Designing a nanobody against a HicB family antitoxin

Our target is a type II toxin-antitoxin system HicB family antitoxin from Parahaliea.

Here is its sequence: MIKMMEVNGFRATVDYDPDIEMFRGEFVGLNGGADFFSDSVKGLKREAERSLKEFIAVCEERGLPVKKDYSGRFNVRVDPQLHEEAVQVARAAGISLNKLVEKALEHELKDSA

And here is the starting nanobody, numbered sequentially: QVQLQESGGGLVQAGGSLRLSCAASERTLGIYAMGWFRQGPGKEREFAAAIYWLNDVRYYADSVKGRFTISRDNDKNTVYLQMNSLKPDDTAVYYCAARGFLGGGKFNDPSSYGYWGQGTQVTVSS

Predicted complex (target, then binder):
């Protein structure tokens, strides 16, 4: 089960890796990758802060932005029946398919926090 | 630019030991893992071991656990693979790899590594 945590304004996913008996975290939304590992919850926060600091320092050294730039445009592929239902629900609600998808994502992301 | 140079390969009898070294031209990759992959005759490249540099988390393939030990020397920008109890099935070209600033994903996935050495041959005779 993937869980989310927040460190200094950045979000990370956390998973347990049974092969090494440690938690593995990975920041999302960065202009690169920053992993961290710990065998405890307190250690996760510490290692996440350490990893993020190192990532930011590398970005500064290389003149790169820390956060990834997202346009708000992306493509998805879903079950054709789900696609049909989404179109029908959006029409009934008087909103665009794009708006319906945006609302569904907001709901899912809110429940995952 | 990170360049990786392997050394320590060679011919060894079954049951013997070898120590591979991989020197990196610089350590300044930010968030880094370094590891070893190997490719035996007629086989696909497979993961052997990796080390995460920030707190020395080590990862091993099941086929080498207990026999291989990965370690590092930050002052020399070098990672080592101590290979003990070698078997003929360990015969392969061993590649050093580094996961730099833009890497991500599992340590056992070669696509997670952006820098690769040229390889060193390890041959284990029966």
């Amino acid at each position: 089960m993937i869980k989310m945590m927040e460190v200094n304004g950045f979000r990370a996913t956390v998973d347990y890796d049974p092969d090494i008996e440690m938690f593995r975290g990975e920041f999302v939304g960065l202009n690169g990758g920053a992993d961290f590992f710990s065998d405890s919850v307190k250690g996760l926060k510490r290692e996440a802060e350490r990893s993020l600091k190192e990532f930011i320092a590398v970005c500064e050294e290389r003149g790169l932005p820390v956060k990834k730039d997202y346009s708000g445009r992306f493509n998805v592929r879903v079950d054709p029946q789900l696609h049909e239902e989404a179109v029908q629900v959006a029409r009934a609600a008087g909103i665009s398919l794009n708006k319906l998808v945006e609302k569904a994502l907001e709901h899912e992301l809110k429940d995952s926090a | 630019q990170v360049q990786l140079q392997e050394s320590g390969g060679g011919l060894v009898q079954a049951g013997g030991s070898l120590r591979l070294s991989c020197a990196a031209s610089e350590r300044t990759l930010g968030i880094y893992a370094m590891g070893w992959f190997r490719q035996g005759p007629g086989k696909e490249r497979e993961f052997a071991a990796a080390i995460y540099w920030l707190n020395d988390v080590r990862y091993y393939a099941d086929s080498v656990k207990g026999r291989f030990t990965i370690s590092r020397d930050n002052d020399k920008n070098t990672v080592y693979l101590q290979m003990n109890s070698l078997k003929p099935d360990d015969t392969a070209v061993y590649y050093c790899a580094a996961r730099g600033f833009l890497g991500g994903g599992k340590f056992n996935d070669p696509s997670s590594y952006g820098y690769w050495g040229q390889g060193t041959q390890v041959t284990v005779s029966s």

All structures and binding effects here are computed, and would need confirming by experiment.

We begin with Y59N/G105D/F107I. The binder's Y59 lies against target D17, D19 and I20, its G105 backbone hydrogen-bonds to target R24, and its F107 meets target F37. The mutant is predicted to impair binding. No reliable bound arrangement emerges, possibly because two aromatic contacts go at once. The starting nanobody remains our working design.

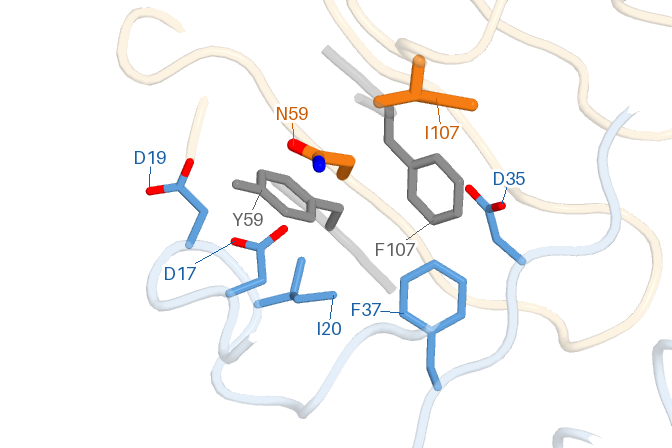
Y59N and F107I near target D17, I20 and F37, with old side chains gray, new ones orange and target residues blue. Each close-up shows one of several predicted models, with close polar atoms joined by dashes; the text goes by what most predictions agree on, which may be fewer bonds.

Next is Y32I/N55G/V57G. Y32 has no consistent partner, N55 hydrogen-bonds to the backbone of target F37, and V57 rests on target M22 and F37. Predicted affinity decreases, and the binder's placement is uncertain. Two glycines may both remove contacts and loosen the CDR2 loop.

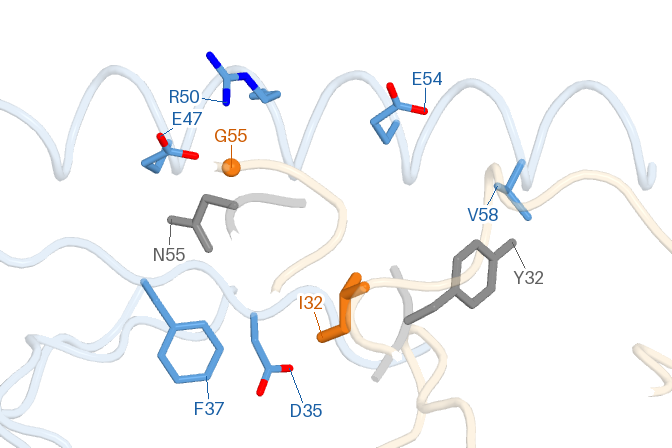
Y32I and N55G with target D35, F37 and E54.

In Y52F/L102Y, the original Y52 lies against target D35 and F37 and hydrogen-bonds to the D35 backbone, while L102 grazes target N31 through G33. We get a predicted loss, with no dependable structure. Phenylalanine lacks the hydroxyl for that bond, though added bulk at 102 could also matter.

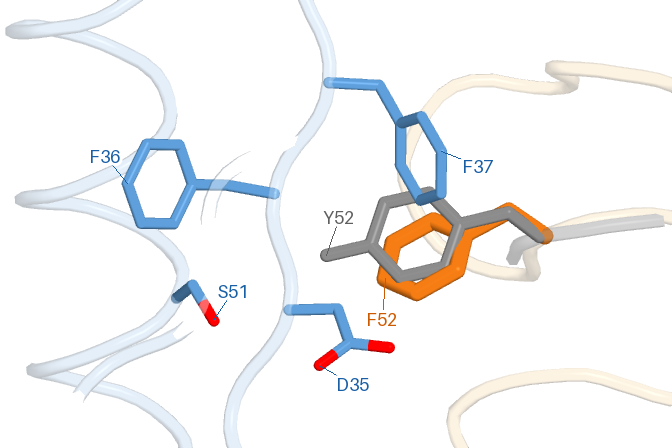
Y52F overlaid on the working design's pose, beside target D35 and F37.

Now consider G30Y/Y52M/L54D. Besides Y52, this replaces G30, which brushes target V58, and L54, which touches target S51 and bonds through its backbone to target R50. The mutant is inferior by the score and cannot be placed reliably. Losing the ring and hydroxyl of Y52 is one possible cause.

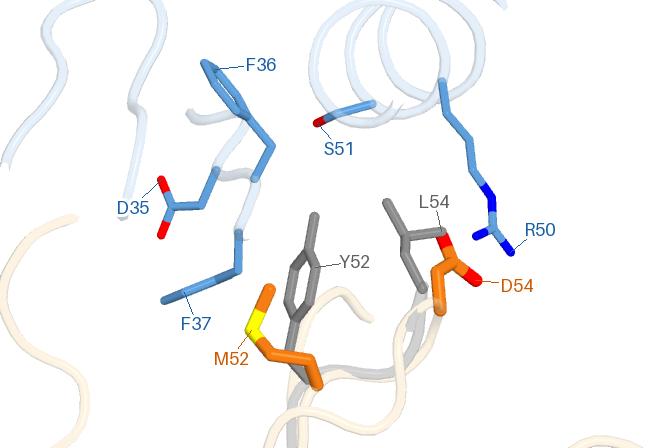
Y52M and L54D overlaid on the working design's pose, near target D35, F37 and R50.

With I31F/N55D/Y59F, we alter I31, which rests on target E54, along with N55 at the target's F37 backbone and Y59 beside its D17, D19 and I20. Predicted affinity falls. Without a trustworthy structure, we have no new contacts to explain why.

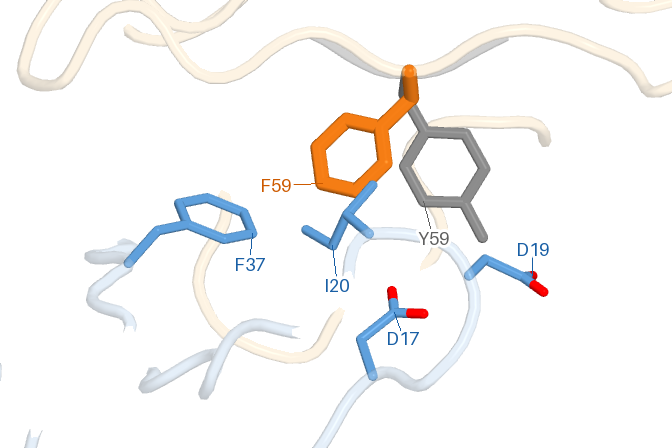
Y59F overlaid on the working design's pose, beside target D17, D19 and I20.

R27Y/R99K/L102S changes R99, which forms a salt bridge with target D35 near the like-charged target R24. R27 only skims target E54, and L102 target N31 through G33. This is predicted to impair binding, and the pose is unresolved. Lysine keeps the charge but may miss arginine's bonding geometry.

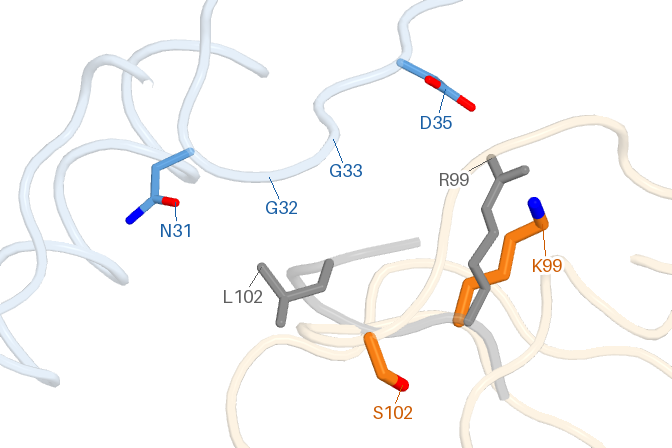
L102S and R99K overlaid on the working design's pose, near target N31, G33 and D35.

Then comes F101L/G104A/F107M. F101 sits against target F55, V58, R62 and L64, with a backbone bond to target G33. G104 grazes target E26, and F107 touches target F37. Predicted affinity is about unchanged, so we keep the starting design. L101 retains the G33, F55 and V58 contacts, M107 still meets F37, and binder Y32 now reaches target F55. Other hydrophobic side chains apparently can serve in this combination.

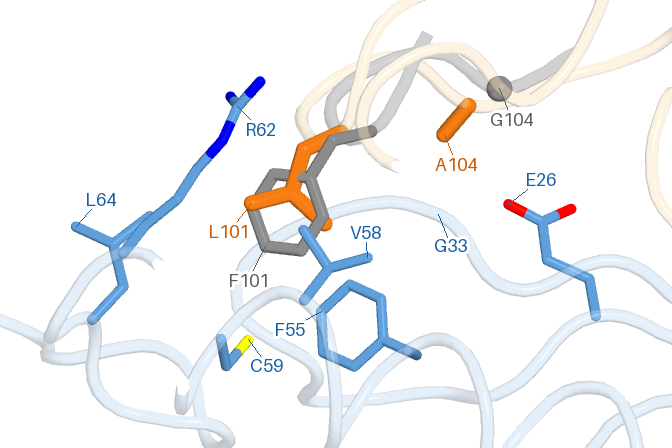
F101L and G104A with target E26, G33, F55 and V58.

Y32Q/F101Y changes that same F101, together with Y32, which lacks a steady partner. The result is a predicted gain, and this becomes the working design. Q32 hydrogen-bonds to the backbone of target G33. Y101 keeps its own G33 bond and lies against target A34, E54, F55 and V58, while binder L102 settles onto target V58 and L64. Both the added bond and the repacking could contribute.

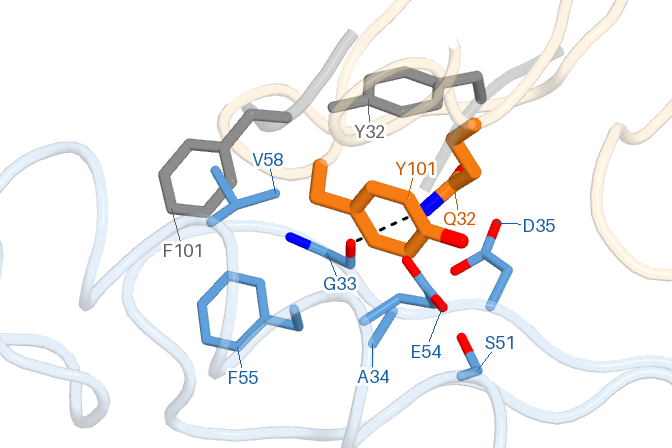
F101Y and Y32Q with target G33, A34, E54 and F55.

On that background we try G30E/L54A/Y59E. G30 brushes target V58. L54 contacts target R50, S51 and E54, and Y59 now hydrogen-bonds to target D17 while touching I20 and F37. Predicted affinity drops sharply, and no convincing complex forms. Alanine offers less packing surface, and glutamate at 59 may be repelled by the target's D17 and D19.

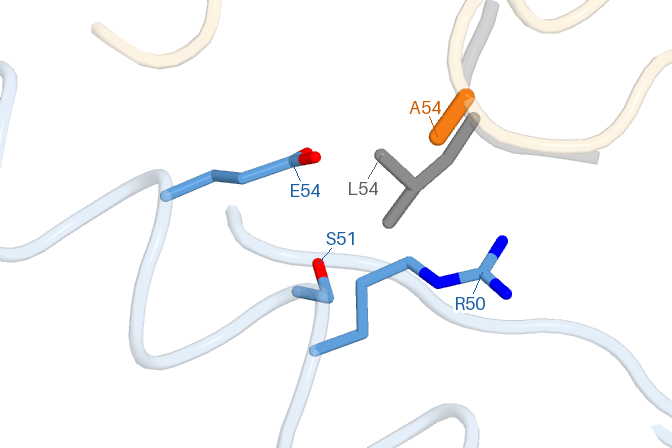
L54A beside target R50, S51 and E54.

L54V/N55A/Y59V revisits those two CDR2 positions and adds N55, the partner of target F37's backbone. It is far inferior by the score, with no settled placement. No charge is introduced, so lost hydrogen bonds and shorter reach are plausible causes.

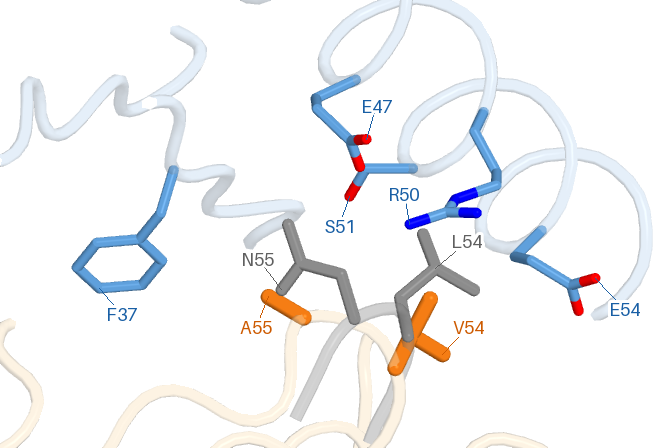
L54V and N55A near target F37, R50 and S51.

What about L54Y/Y101L? L54 lies along target R50, S51 and E54, and Y101 along target A34, E54, F55 and V58. The pair is predicted to impair binding. Y54 gains a hydrogen bond to target E54 but loses the backbone bond to R50. L101 exchanges target A34 and E54 for R62, and binder L102 leaves target V58. Leucine may fill this site less well than tyrosine, though neither substitution is tested alone.

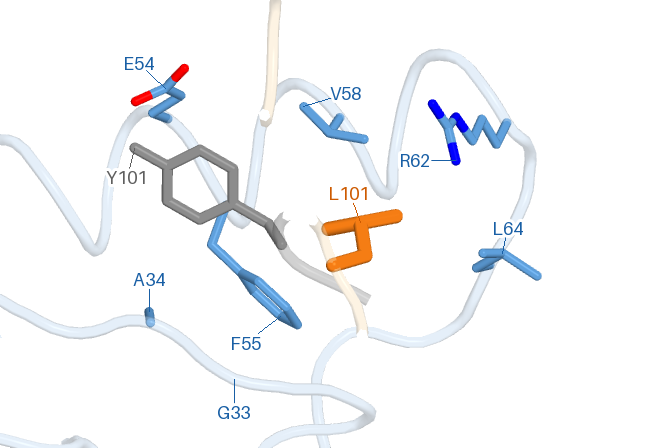
Y101L among target A34, E54, F55, V58 and R62.

In G30N/Y52M/F107L, G30 starts out barely reaching target V58, Y52 bonds to target D35, and both aromatics touch target F37. Predicted affinity decreases. N30 gains contact with target V58 and a hydrogen bond to E61, but M52 loses target D35 and L107 has no stable contact. Those losses seem to outweigh the additions.

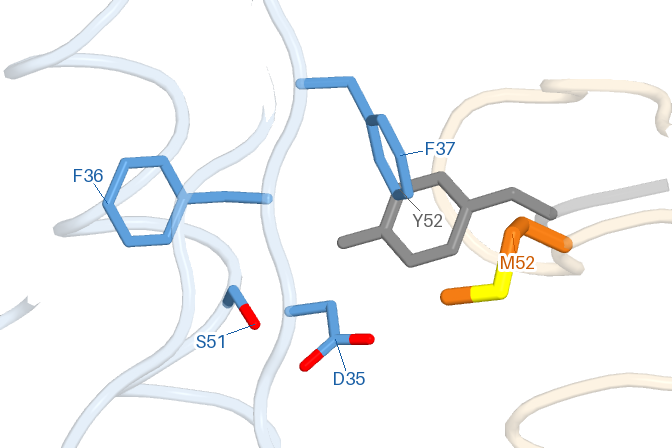
Y52M beside target D35, F36 and F37.

We turn to L29F/G103N/K106R. L29 skims target E54, A57 and E61, G103 shares a backbone bond with target G33, and K106 has no regular partner. This mutant is superior by the score and becomes the working design. F29 lies on target A57, V58 and E61, and R106 forms a salt bridge with target E26, despite nearby R24. These contacts may more than repay the backbone bonds lost at binder positions 103 and 54.

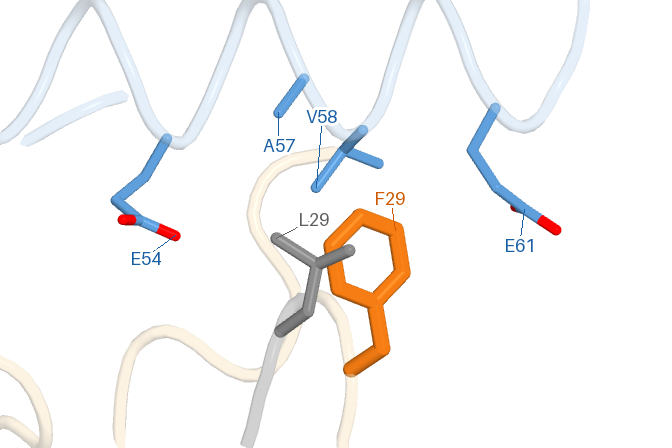
L29F beside target A57, V58 and E61.

From there, F29H/G30E/R58K replaces that newly packed F29, along with G30 and R58, which graze target V58 and I20 respectively. Predicted affinity increases, and we carry all three forward. H29 hydrogen-bonds to target E61. E30 touches target V58 and forms a salt bridge with R62, although the like-charged E61 is close. K58 stays marginal, so polar pairing with this helix is the likelier explanation. G30E also appeared in a large predicted loss earlier, which cautions us against judging a substitution by its companions.

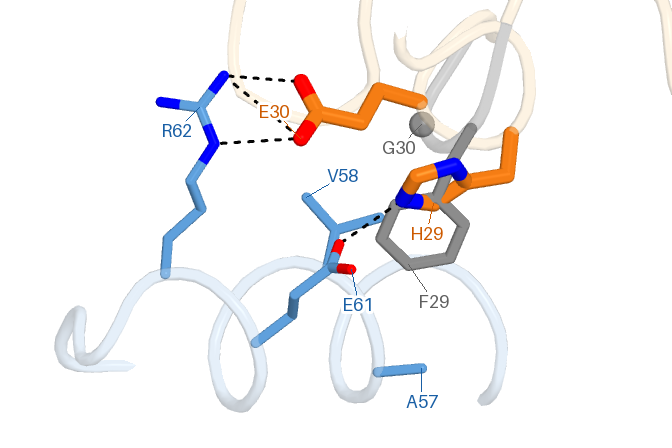
F29H and G30E with target V58, E61 and R62.

Now take Y101N/R106H. Y101 rests on target E54 and F55, and R106 pairs with target E26. We see a large predicted loss. N101 keeps the backbone bond to target G33, but the E26 salt bridge disappears, and binder Q32 loses a bond to the backbone of target D35. The missing ring, the missing charge pair, or both may be responsible.

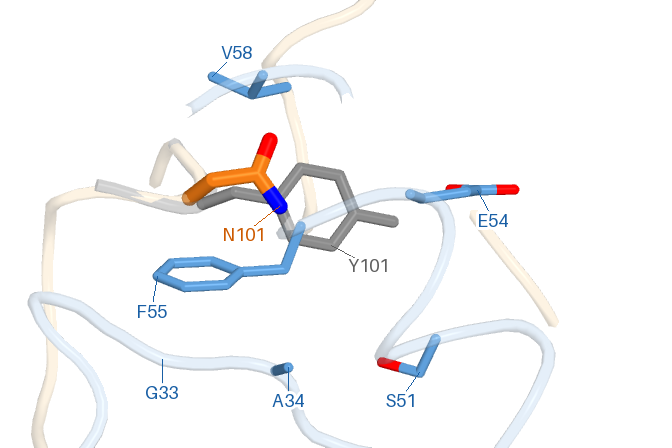
Y101N near target G33, E54, F55 and V58.

Y101T/L102Q changes the same tyrosine and its neighbor L102, which lies against target V58, R62 and L64. This is predicted to impair binding greatly. T101 keeps the G33 bond, while Q102 bonds to the backbone of target N31 but gives up V58 and R62. Binder E30 also leaves target V58, and Q32 loses its D35 bond. Polar side chains probably cover this largely hydrophobic patch poorly.

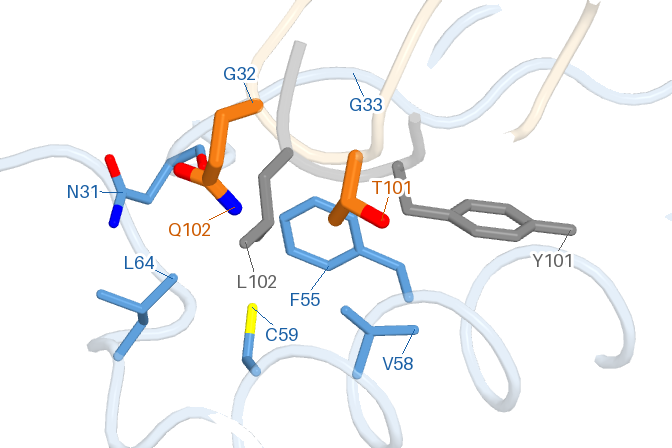
Y101T and L102Q with target N31, F55, V58 and L64.

The best design overall therefore carries L29H/G30E/Y32Q/R58K/F101Y/G103N/K106R. It is far superior to the start by the score, and its interface is predicted with confidence.

Its sequence is: QVQLQESGGGLVQAGGSLRLSCAASERTHEIQAMGWFRQGPGKEREFAAAIYWLNDVKYYADSVKGRFTISRDNDKNTVYLQMNSLKPDDTAVYYCAARGYLNGGRFNDPSSYGYWGQGTQVTVSS

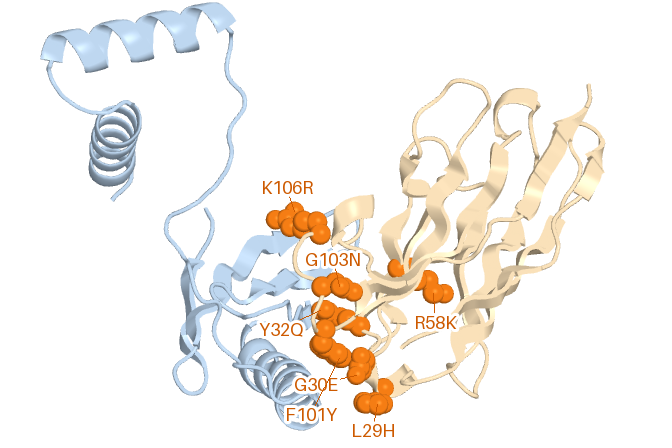
The whole final complex, with the target pale blue, the binder pale orange and side chains that differ from the start as orange spheres.

So what does this target want? Every mutant combines substitutions, so the lessons for single positions are inferences. In CDR3, the predictions favor large, mostly hydrophobic side chains over target F55, V58 and L64, best supplied here by Y101 and L102. They also favor arginines at binder 99 and 106, facing target D35 and E26. In CDR1 they favor polar partners: Q32 for the target backbone at G33 and D35, R27 and H29 for target E61, and E30 for target R62.

Around target F37, the predictions favor keeping binder Y52, V57 and Y59, with the tyrosines also hydrogen-bonding to target D35 and D17, and keeping L54 against target R50 and S51. They argue against stripping down these CDR2 side chains, removing the hydroxyl at 52, placing an acid at 59, or putting small polar residues at 101, even when the backbone bond survives.